The binder covered a broad surface of the Ribonuclease P protein component from Nitrospirota, where an exposed stretch of β-sheet lies between helices and loops rich in arginine and lysine. Tyrosines and small aliphatic side chains break up this positively charged face. Every structure and binding outcome described here came from computation, and none from experiment.

Target sequence: MKYGSWVSKLKYKIRAGWEYRYIYRNGRRKANRYFVLYYLKTNLGYSRFGISVNRKLGGAVKRNRIKRLIREIIRLRDDAKQMGLDMVIIAREGMIGVNYKEANDAFGNLIAHLEA

Starting minibinder, 67 residues: EEEEEGEEAYADLRDELGWFNDPDFQEWLIEKMGIDPATVEFTEENIPDYAAIVAGYENDEDDAEEQ

The two are predicted to dock like this:
């Protein structure tokens, strides 16, 4: 792959503050011990993602690890990408010390029964 | 496991507002957004607005790291 810009920067990222505000005010919310998900149906034909990690979850190293786990989950989950939703993913305390498999299973359970 | 927490409006977003106590965030807020953190008053109605600003900060941090 020449440049590999598949998830983080181009098509799948929610970038503008207006978009976050709109999703928070108008979207639906679902949560478990690992994540809070704010989501909203879009007309783009694909999903976009935002990631937020509360500063209470740890220092920069720990928070960056959580962000990397979430980015990797999104990178590999074509089902999430094809749901046609804007999704803001807020990490919760269940993400502290979690491995990829646990995080991915938790995310999968979260999105399994969304109402859009 | 809990799927929804509807008791308090935006409680999980309110937790994100803890960033307003972070010195690096405060510097960013002044320099990039032109907002003096000392003038900010949180209300139940404006929590989503400030949570969205926090999300913008986190995006700027991610972009800088990925140069």
């Amino acid at each position: 792959m020449k440049y590999g810009s598949w998830v983080s920067k181009l098509k799948y990222k929610i970038r503008a503050g207006w978009e976050y505000r709109y999703i928070y005010r108008n979207g639906r919310r679902k949560a478990n011990r690992y994540f809070v998900l704010y989501y909203l149906k879009t007309n783009l034909g694909y999903s976009r993602f935002g990631i937020s990690v509360n500063r209470k979850l740890g220092g920069a190293v720990k928070r960056n690890r959580i962000k990397r786990l979430i980015r990797e989950i999104i990178r590999l989950r074509d089902d999430a990408k094809q749901m046609g939703l804007d999704m803001v993913i807020i990490a919760r305390e269940g993400m502290i010390g979690v491995n990829y498999k646990e995080a991915n299973d938790a995310f999968g359970n979260l999105i399994a029964h969304l109402e859009a | 496991e809990e799927e929804e927490e509807g008791e308090e409006a935006y409680a999980d977003l309110r937790d994100e507002l803890g960033w307003f106590n972070d010195p690096d965030f405060q510097e960013w807020l002044i320099e990039k957004m032109g907002i003096d953190p000392a003038t900010v008053e949180f209300t139940e109605e404006n929590i989503p607005d400030y949570a969205a600003i926090v999300a913008g900060y986190e995006n700027d941090e991610d972009d800088a790291e990925e140069q």

The binder met the target mainly through helices 1 and 3. Each design was made from, and compared with, the best sequence up to that point, called the parent sequence.

The first substitution, A55->M, replaced an alanine in binder helix 3 that rested against target Y20. It was predicted to be advantageous and was carried forward. Methionine kept the Y20 contact and reached G50, I51, S52 and V88 on the target's sheet, while binder D62 gained a salt bridge to target K13. The larger nonpolar side chain probably filled space that alanine had left empty.

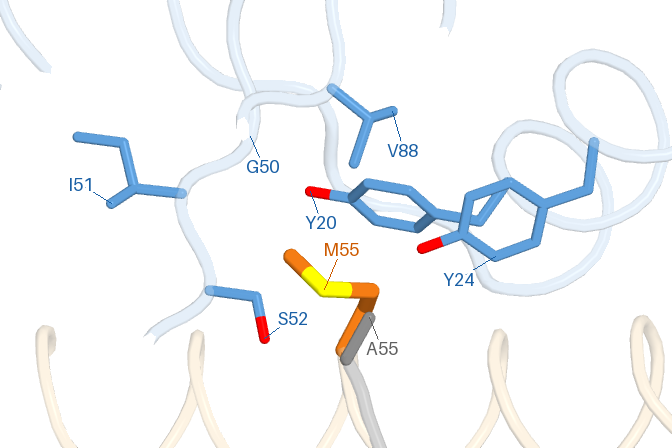
A55->M, with the old side chain in gray, the new one in orange, and target Y20, Y24, G50, I51, S52 and V88 in blue. The close-ups each come from a single predicted structure, whose polar contacts are dashed; only those that persist from model to model count as bonds in the text.

E16->F/W19->Y/M55->L/D62->A altered both contact helices. In the parent sequence, E16 hydrogen-bonded to target S52 and N54, W19 lay against target R55 and R63, M55 spanned target Y20 and the sheet, and D62 paired with target K13, K67 and R71. The combination was predicted to be severely damaging. F16 touched S52, N54 and I90 without the hydrogen bonds, Y19 bonded to the R55 backbone but lost R63, L55 reached only Y20 and S52, and A62 merely grazed R71. Binder E58 and N59 also lost polar contacts. Stripping away this polar network was a plausible cause, although no single substitution could be blamed.

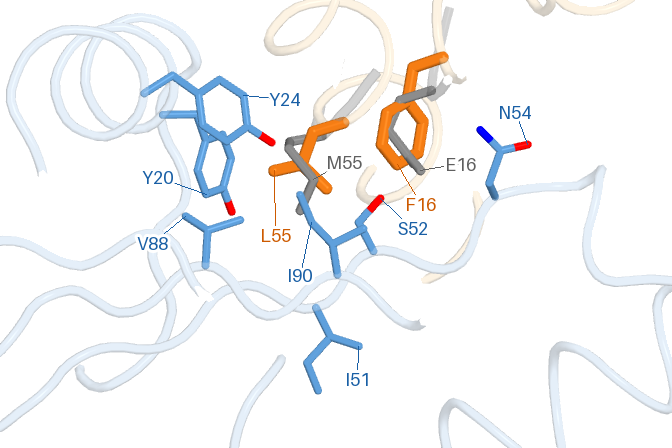
M55->L and E16->F, with target Y20, Y24, I51, S52, N54, V88 and I90.

D22->T changed a binder loop residue that lay against target R55 and formed a salt bridge with it. Predicted to be highly damaging, it left the binder without a reliable placement. New contacts could not be read, but the result suggested that the charge pair with R55 helped anchor this loop.

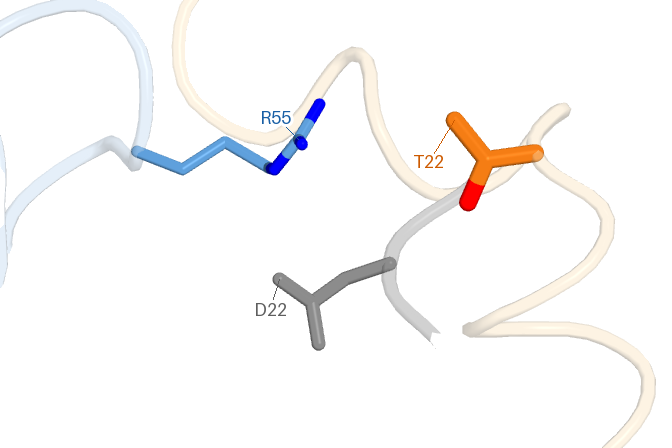
D22->T beside target R55, with the variant overlaid on the parent's pose.

In helix 1, L13->V shortened a side chain nestled against target Y24 and Y38. The substitution was predicted to be damaging. Valine still touched both tyrosines, and binder A52 picked up target G17, so the contacts did not explain the decline. A looser fit or valine's lower helix propensity may have contributed.

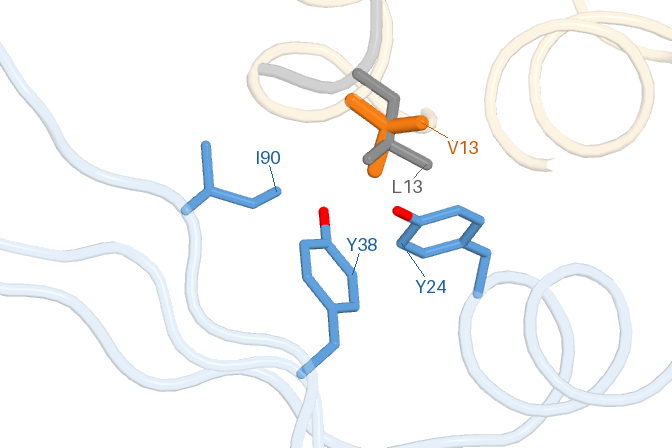
L13->V, with target Y24, Y38 and I90.

The next design was G18->E/W19->D/D22->W/D63->S. Binder G18 had only brushed target R55, W19 had leaned on target R55 and R63, and D22 and D63 had formed salt bridges with target R55 and R15, respectively. Together the substitutions were predicted to be strongly damaging, and no dependable complex emerged. Losing the tryptophan packing and both salt bridges probably outweighed anything the new acids offered, though the effects could not be separated.

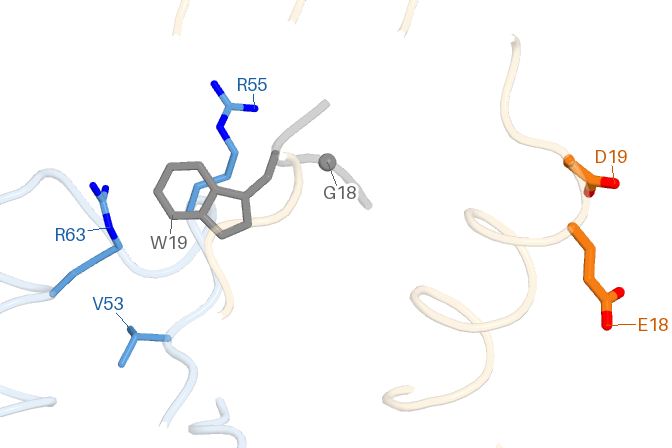
W19->D and G18->E overlaid on the parent's pose, with target V53, R55 and R63.

M55->F put an aromatic ring where the binder's methionine touched target Y20, G50, I51, S52 and V88. This was predicted to be very damaging, with the binding mode left uncertain. The space between Y20 and the sheet apparently could not accommodate a broad, rigid ring as it did a flexible chain.

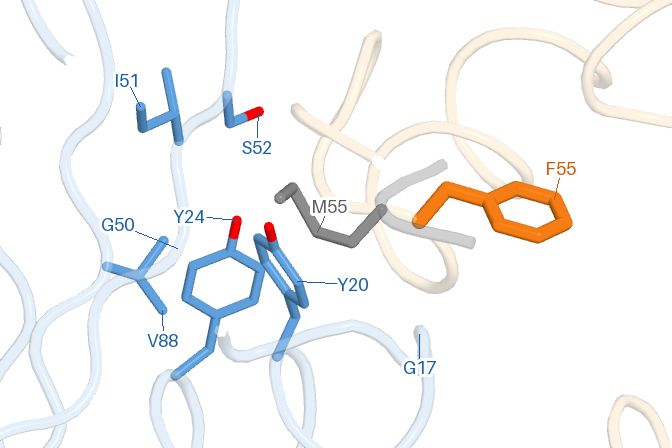
M55->F among target G17, Y20, Y24, G50, I51, S52 and V88.

Toward the end of helix 3, D63->E lengthened an acid that paired with target R15. Although it preserved the charge, the substitution was predicted to be severely damaging, and the binder could not be positioned with confidence. The carboxylate's exact reach may have mattered, but there were no trustworthy contacts to explain so large an effect.

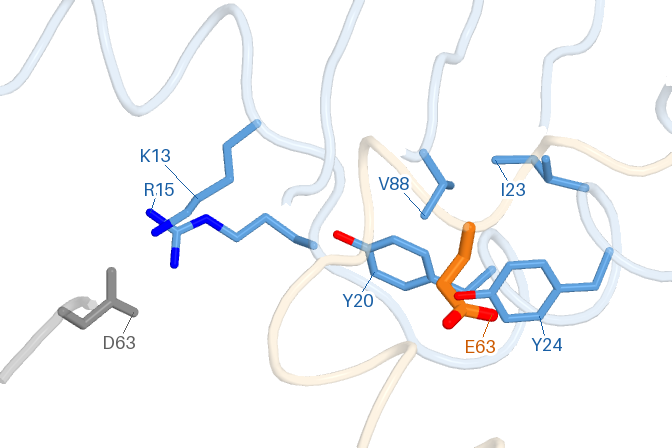
D63->E superimposed on the parent's pose, with target residues including K13, R15 and Y20.

E58->D shortened a helix 3 acid that hydrogen-bonded to target S52 and formed a salt bridge with target K67. It too was predicted to be highly damaging and gave no convincing arrangement of the two chains. Aspartate may have been too short to reach both partners from the helix.

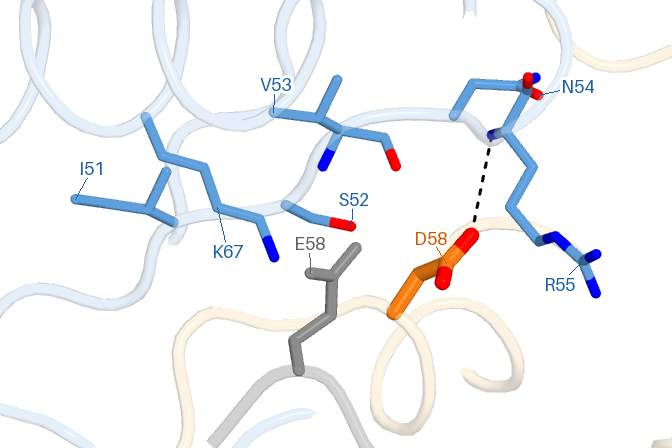
E58->D, with target I51, S52, V53, N54, R55 and K67.

M55->I introduced a branched aliphatic residue at the binder position facing target Y20 and the sheet. The substitution was predicted to be tolerated, with essentially no change, and the parent sequence kept methionine. Isoleucine touched only Y20 and S52, and binder A52, N59 and D62 lost their links to target Y20, I14 and K13, respectively. These losses did not explain the even result. Moderate nonpolar bulk may have counted for more than methionine's full reach.

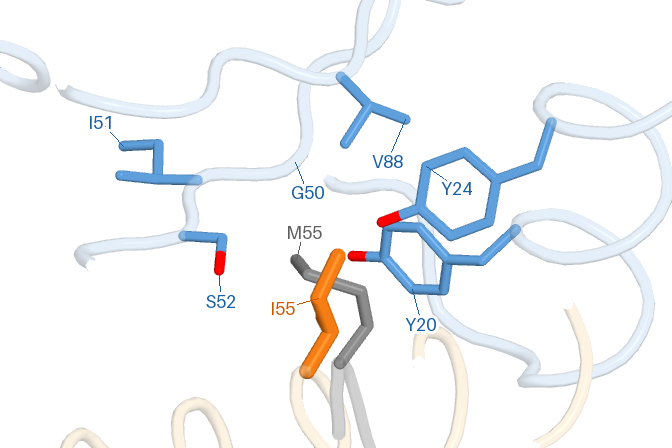
M55->I, with target Y20, Y24, G50, I51, S52 and V88.

D12->R reversed the charge of a helix 1 residue that paired with target R29 and touched target V36. The reversal was predicted to be strongly damaging. The new arginine lay against R29 and no longer met V36, while binder A52 gained target G17. Replacing a salt bridge with neighboring positive charges was the likely cost.

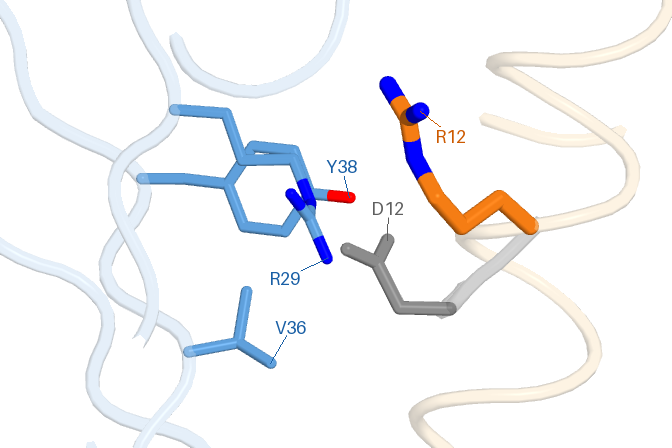
D12->R near target R29, V36 and Y38.

N46->I/D49->P/A52->T/M55->R ran along helix 3. Binder N46 had made only glancing contact with target R25, D49 had touched target R21 and paired with R25, A52 had sat against target Y20 and R21, and M55 had extended to the sheet. This design was predicted to be severely damaging and had no credible docked position. Proline could have disrupted the helix while removing a salt bridge, and arginine would have brought charge into a largely nonpolar site, but neither was tested alone.

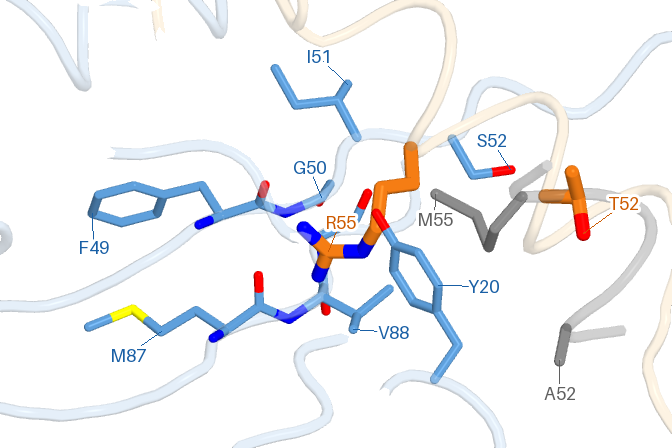
M55->R and A52->T laid over the parent's pose, with target residues including Y20, G50, I51, S52 and V88.

Near the binder's C-terminus, E66->H replaced a glutamate that lay alongside target K9 in a salt bridge. It was predicted to be very damaging, and the modelled complex became unreliable. A mostly neutral histidine would not preserve the charge pair, although that was at best a partial explanation for such a large effect at the chain's end.

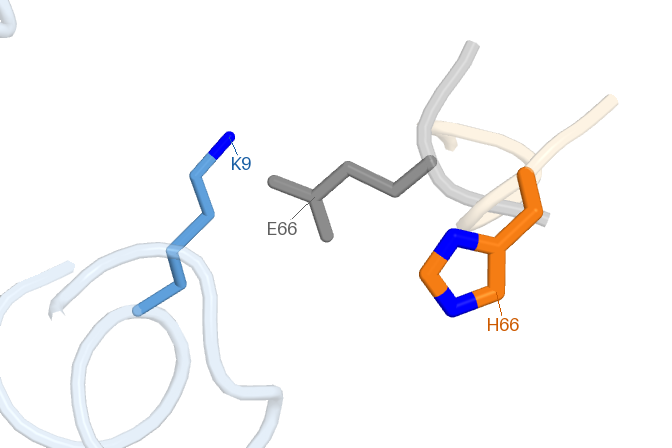
E66->H and target K9, with the variant placed on the parent's pose.

L13->F enlarged the binder residue seated against target Y24 and Y38. The substitution was predicted to be highly damaging. Phenylalanine scarcely reached Y24 and the binder shifted, so that its D12 lost target R29 and V36 and its E16 lost the hydrogen bond to target S52. Taken with the valine result, this suggested a site matched to leucine's size and shape.

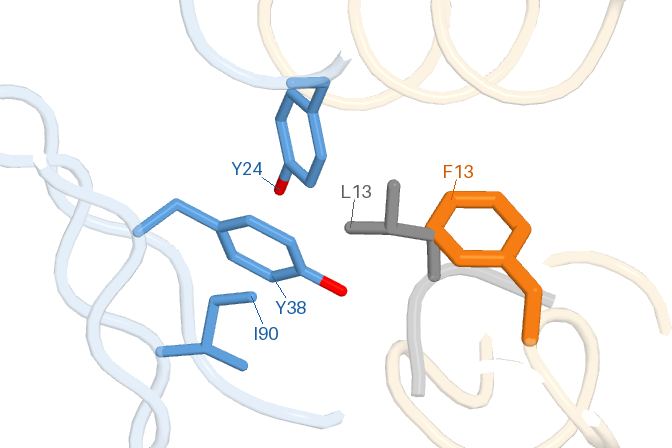
L13->F, with target Y24, Y38 and I90.

E16->F/W19->Y/P48->A/N59->D came next. Binder E16 had hydrogen-bonded to target S52 and N54, W19 had covered target R55 and R63, P48 had touched target R25, and N59 had bonded to the backbone of target I14. The set was predicted to be strongly damaging, with no well-defined binding mode. It shared E16->F/W19->Y with an earlier design that fared similarly, which cast suspicion on that pair without isolating it. Aspartate at 59 also lacked asparagine's hydrogen-bond donor.

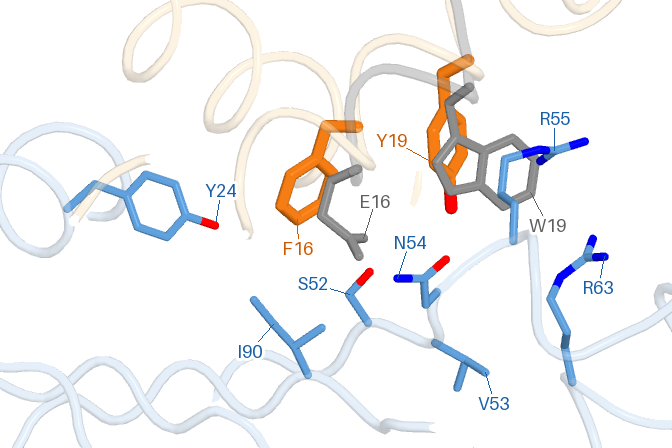
E16->F and W19->Y, with target Y24, S52, V53, N54, R55, R63 and I90.

E4->P/D12->W/G18->E/E58->Q involved the N-terminal loop and both contact helices. Binder E4 had no consistent partner, D12 paired with target R29 and touched target V36, G18 skimmed target R55, and E58 engaged target S52 and K67. The combination was predicted to be advantageous and became the parent sequence. W12 spread across target R29, K30, A31 and V36. Q58 hydrogen-bonded to target S52, K67 and the V53 backbone, whereas P4 still had no steady contact and E18 only grazed target R55 and K56.

Elsewhere, binder W19 gained a hydrogen bond to the target V53 backbone, binder E61 gained salt bridges to target R63 and K67, and binder D15 lost its backbone bond to target N54. Tryptophan's broad packing may have repaid the lost R29 salt bridge without the repulsion that arginine brought, and glutamine kept the length that aspartate lacked at 58. The credit nevertheless belonged to the set as a whole.

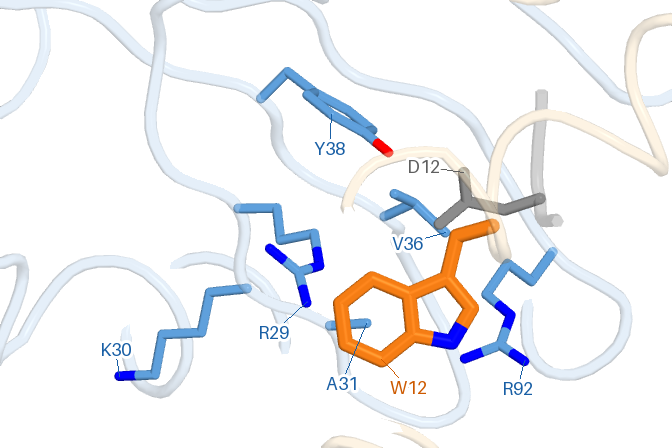
D12->W, with target R29, K30, A31, V36, Y38 and R92.

On this new parent sequence, A52->Q replaced the small helix 3 side chain lying against target Y20 and R21. It was predicted to be severely damaging. Glutamine kept both contacts and added target G17, but binder W12 lost target K30, binder E16 lost its hydrogen bond to target N54, and binder E45 lost its salt bridge to target R25. Extra bulk at this close approach probably disturbed the seating of both helices.

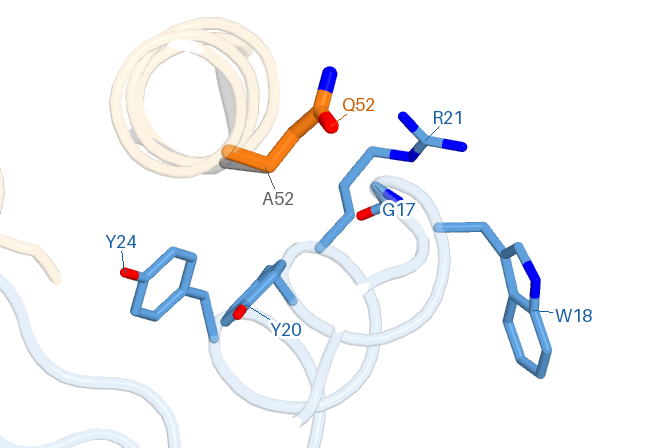
A52->Q, with target G17, W18, Y20, R21 and Y24.

The best design overall carried E4->P/D12->W/G18->E/A55->M/E58->Q. Relative to the start, these substitutions were predicted to be strongly advantageous, and the interface was modelled with confidence.

Final sequence: EEEPEGEEAYAWLRDELEWFNDPDFQEWLIEKMGIDPATVEFTEENIPDYAAIVMGYQNDEDDAEEQ

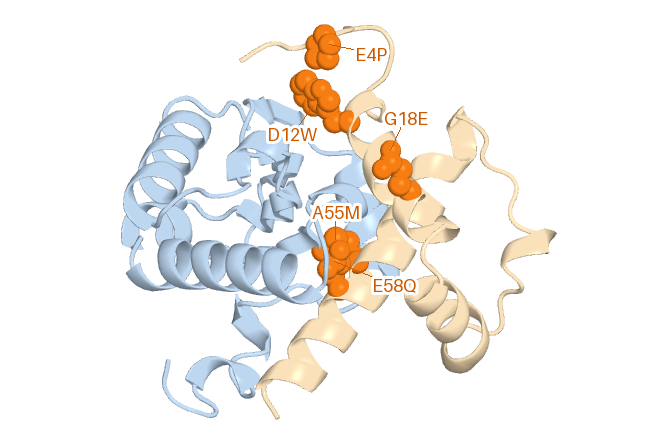
The whole final complex, with the target in pale blue, the binder in pale orange and the side chains that differ from the start as orange spheres.

The predictions favored a binder with closely fitted nonpolar residues at the center of its interface: leucine at 13 against target Y24 and Y38, alanine at 52 against target Y20 and R21, and methionine or isoleucine at 55 between Y20 and the sheet. In the best design, tryptophans at 12 and 19 covered the target's R29 and R55 regions, while the long polar side chains of E16 and Q58 hydrogen-bonded along target S52 to N54, although these four choices were not established individually. Acidic residues met the basic rim, with single substitutions supporting binder D22 opposite target R55, D63 opposite target R15, and E66, even though its contact with target K9 was absent from the final model. Binder E45, D49, E61, D62 and E65 supplied further salt bridges.

The predictions disfavored phenylalanine at binder positions 13 or 55, valine at 13, a residue as large as glutamine at 52, and a positive charge facing target R29. They also argued against shortening the side chain at 58 or lengthening it at 63, where matching the target's charge was not enough by itself.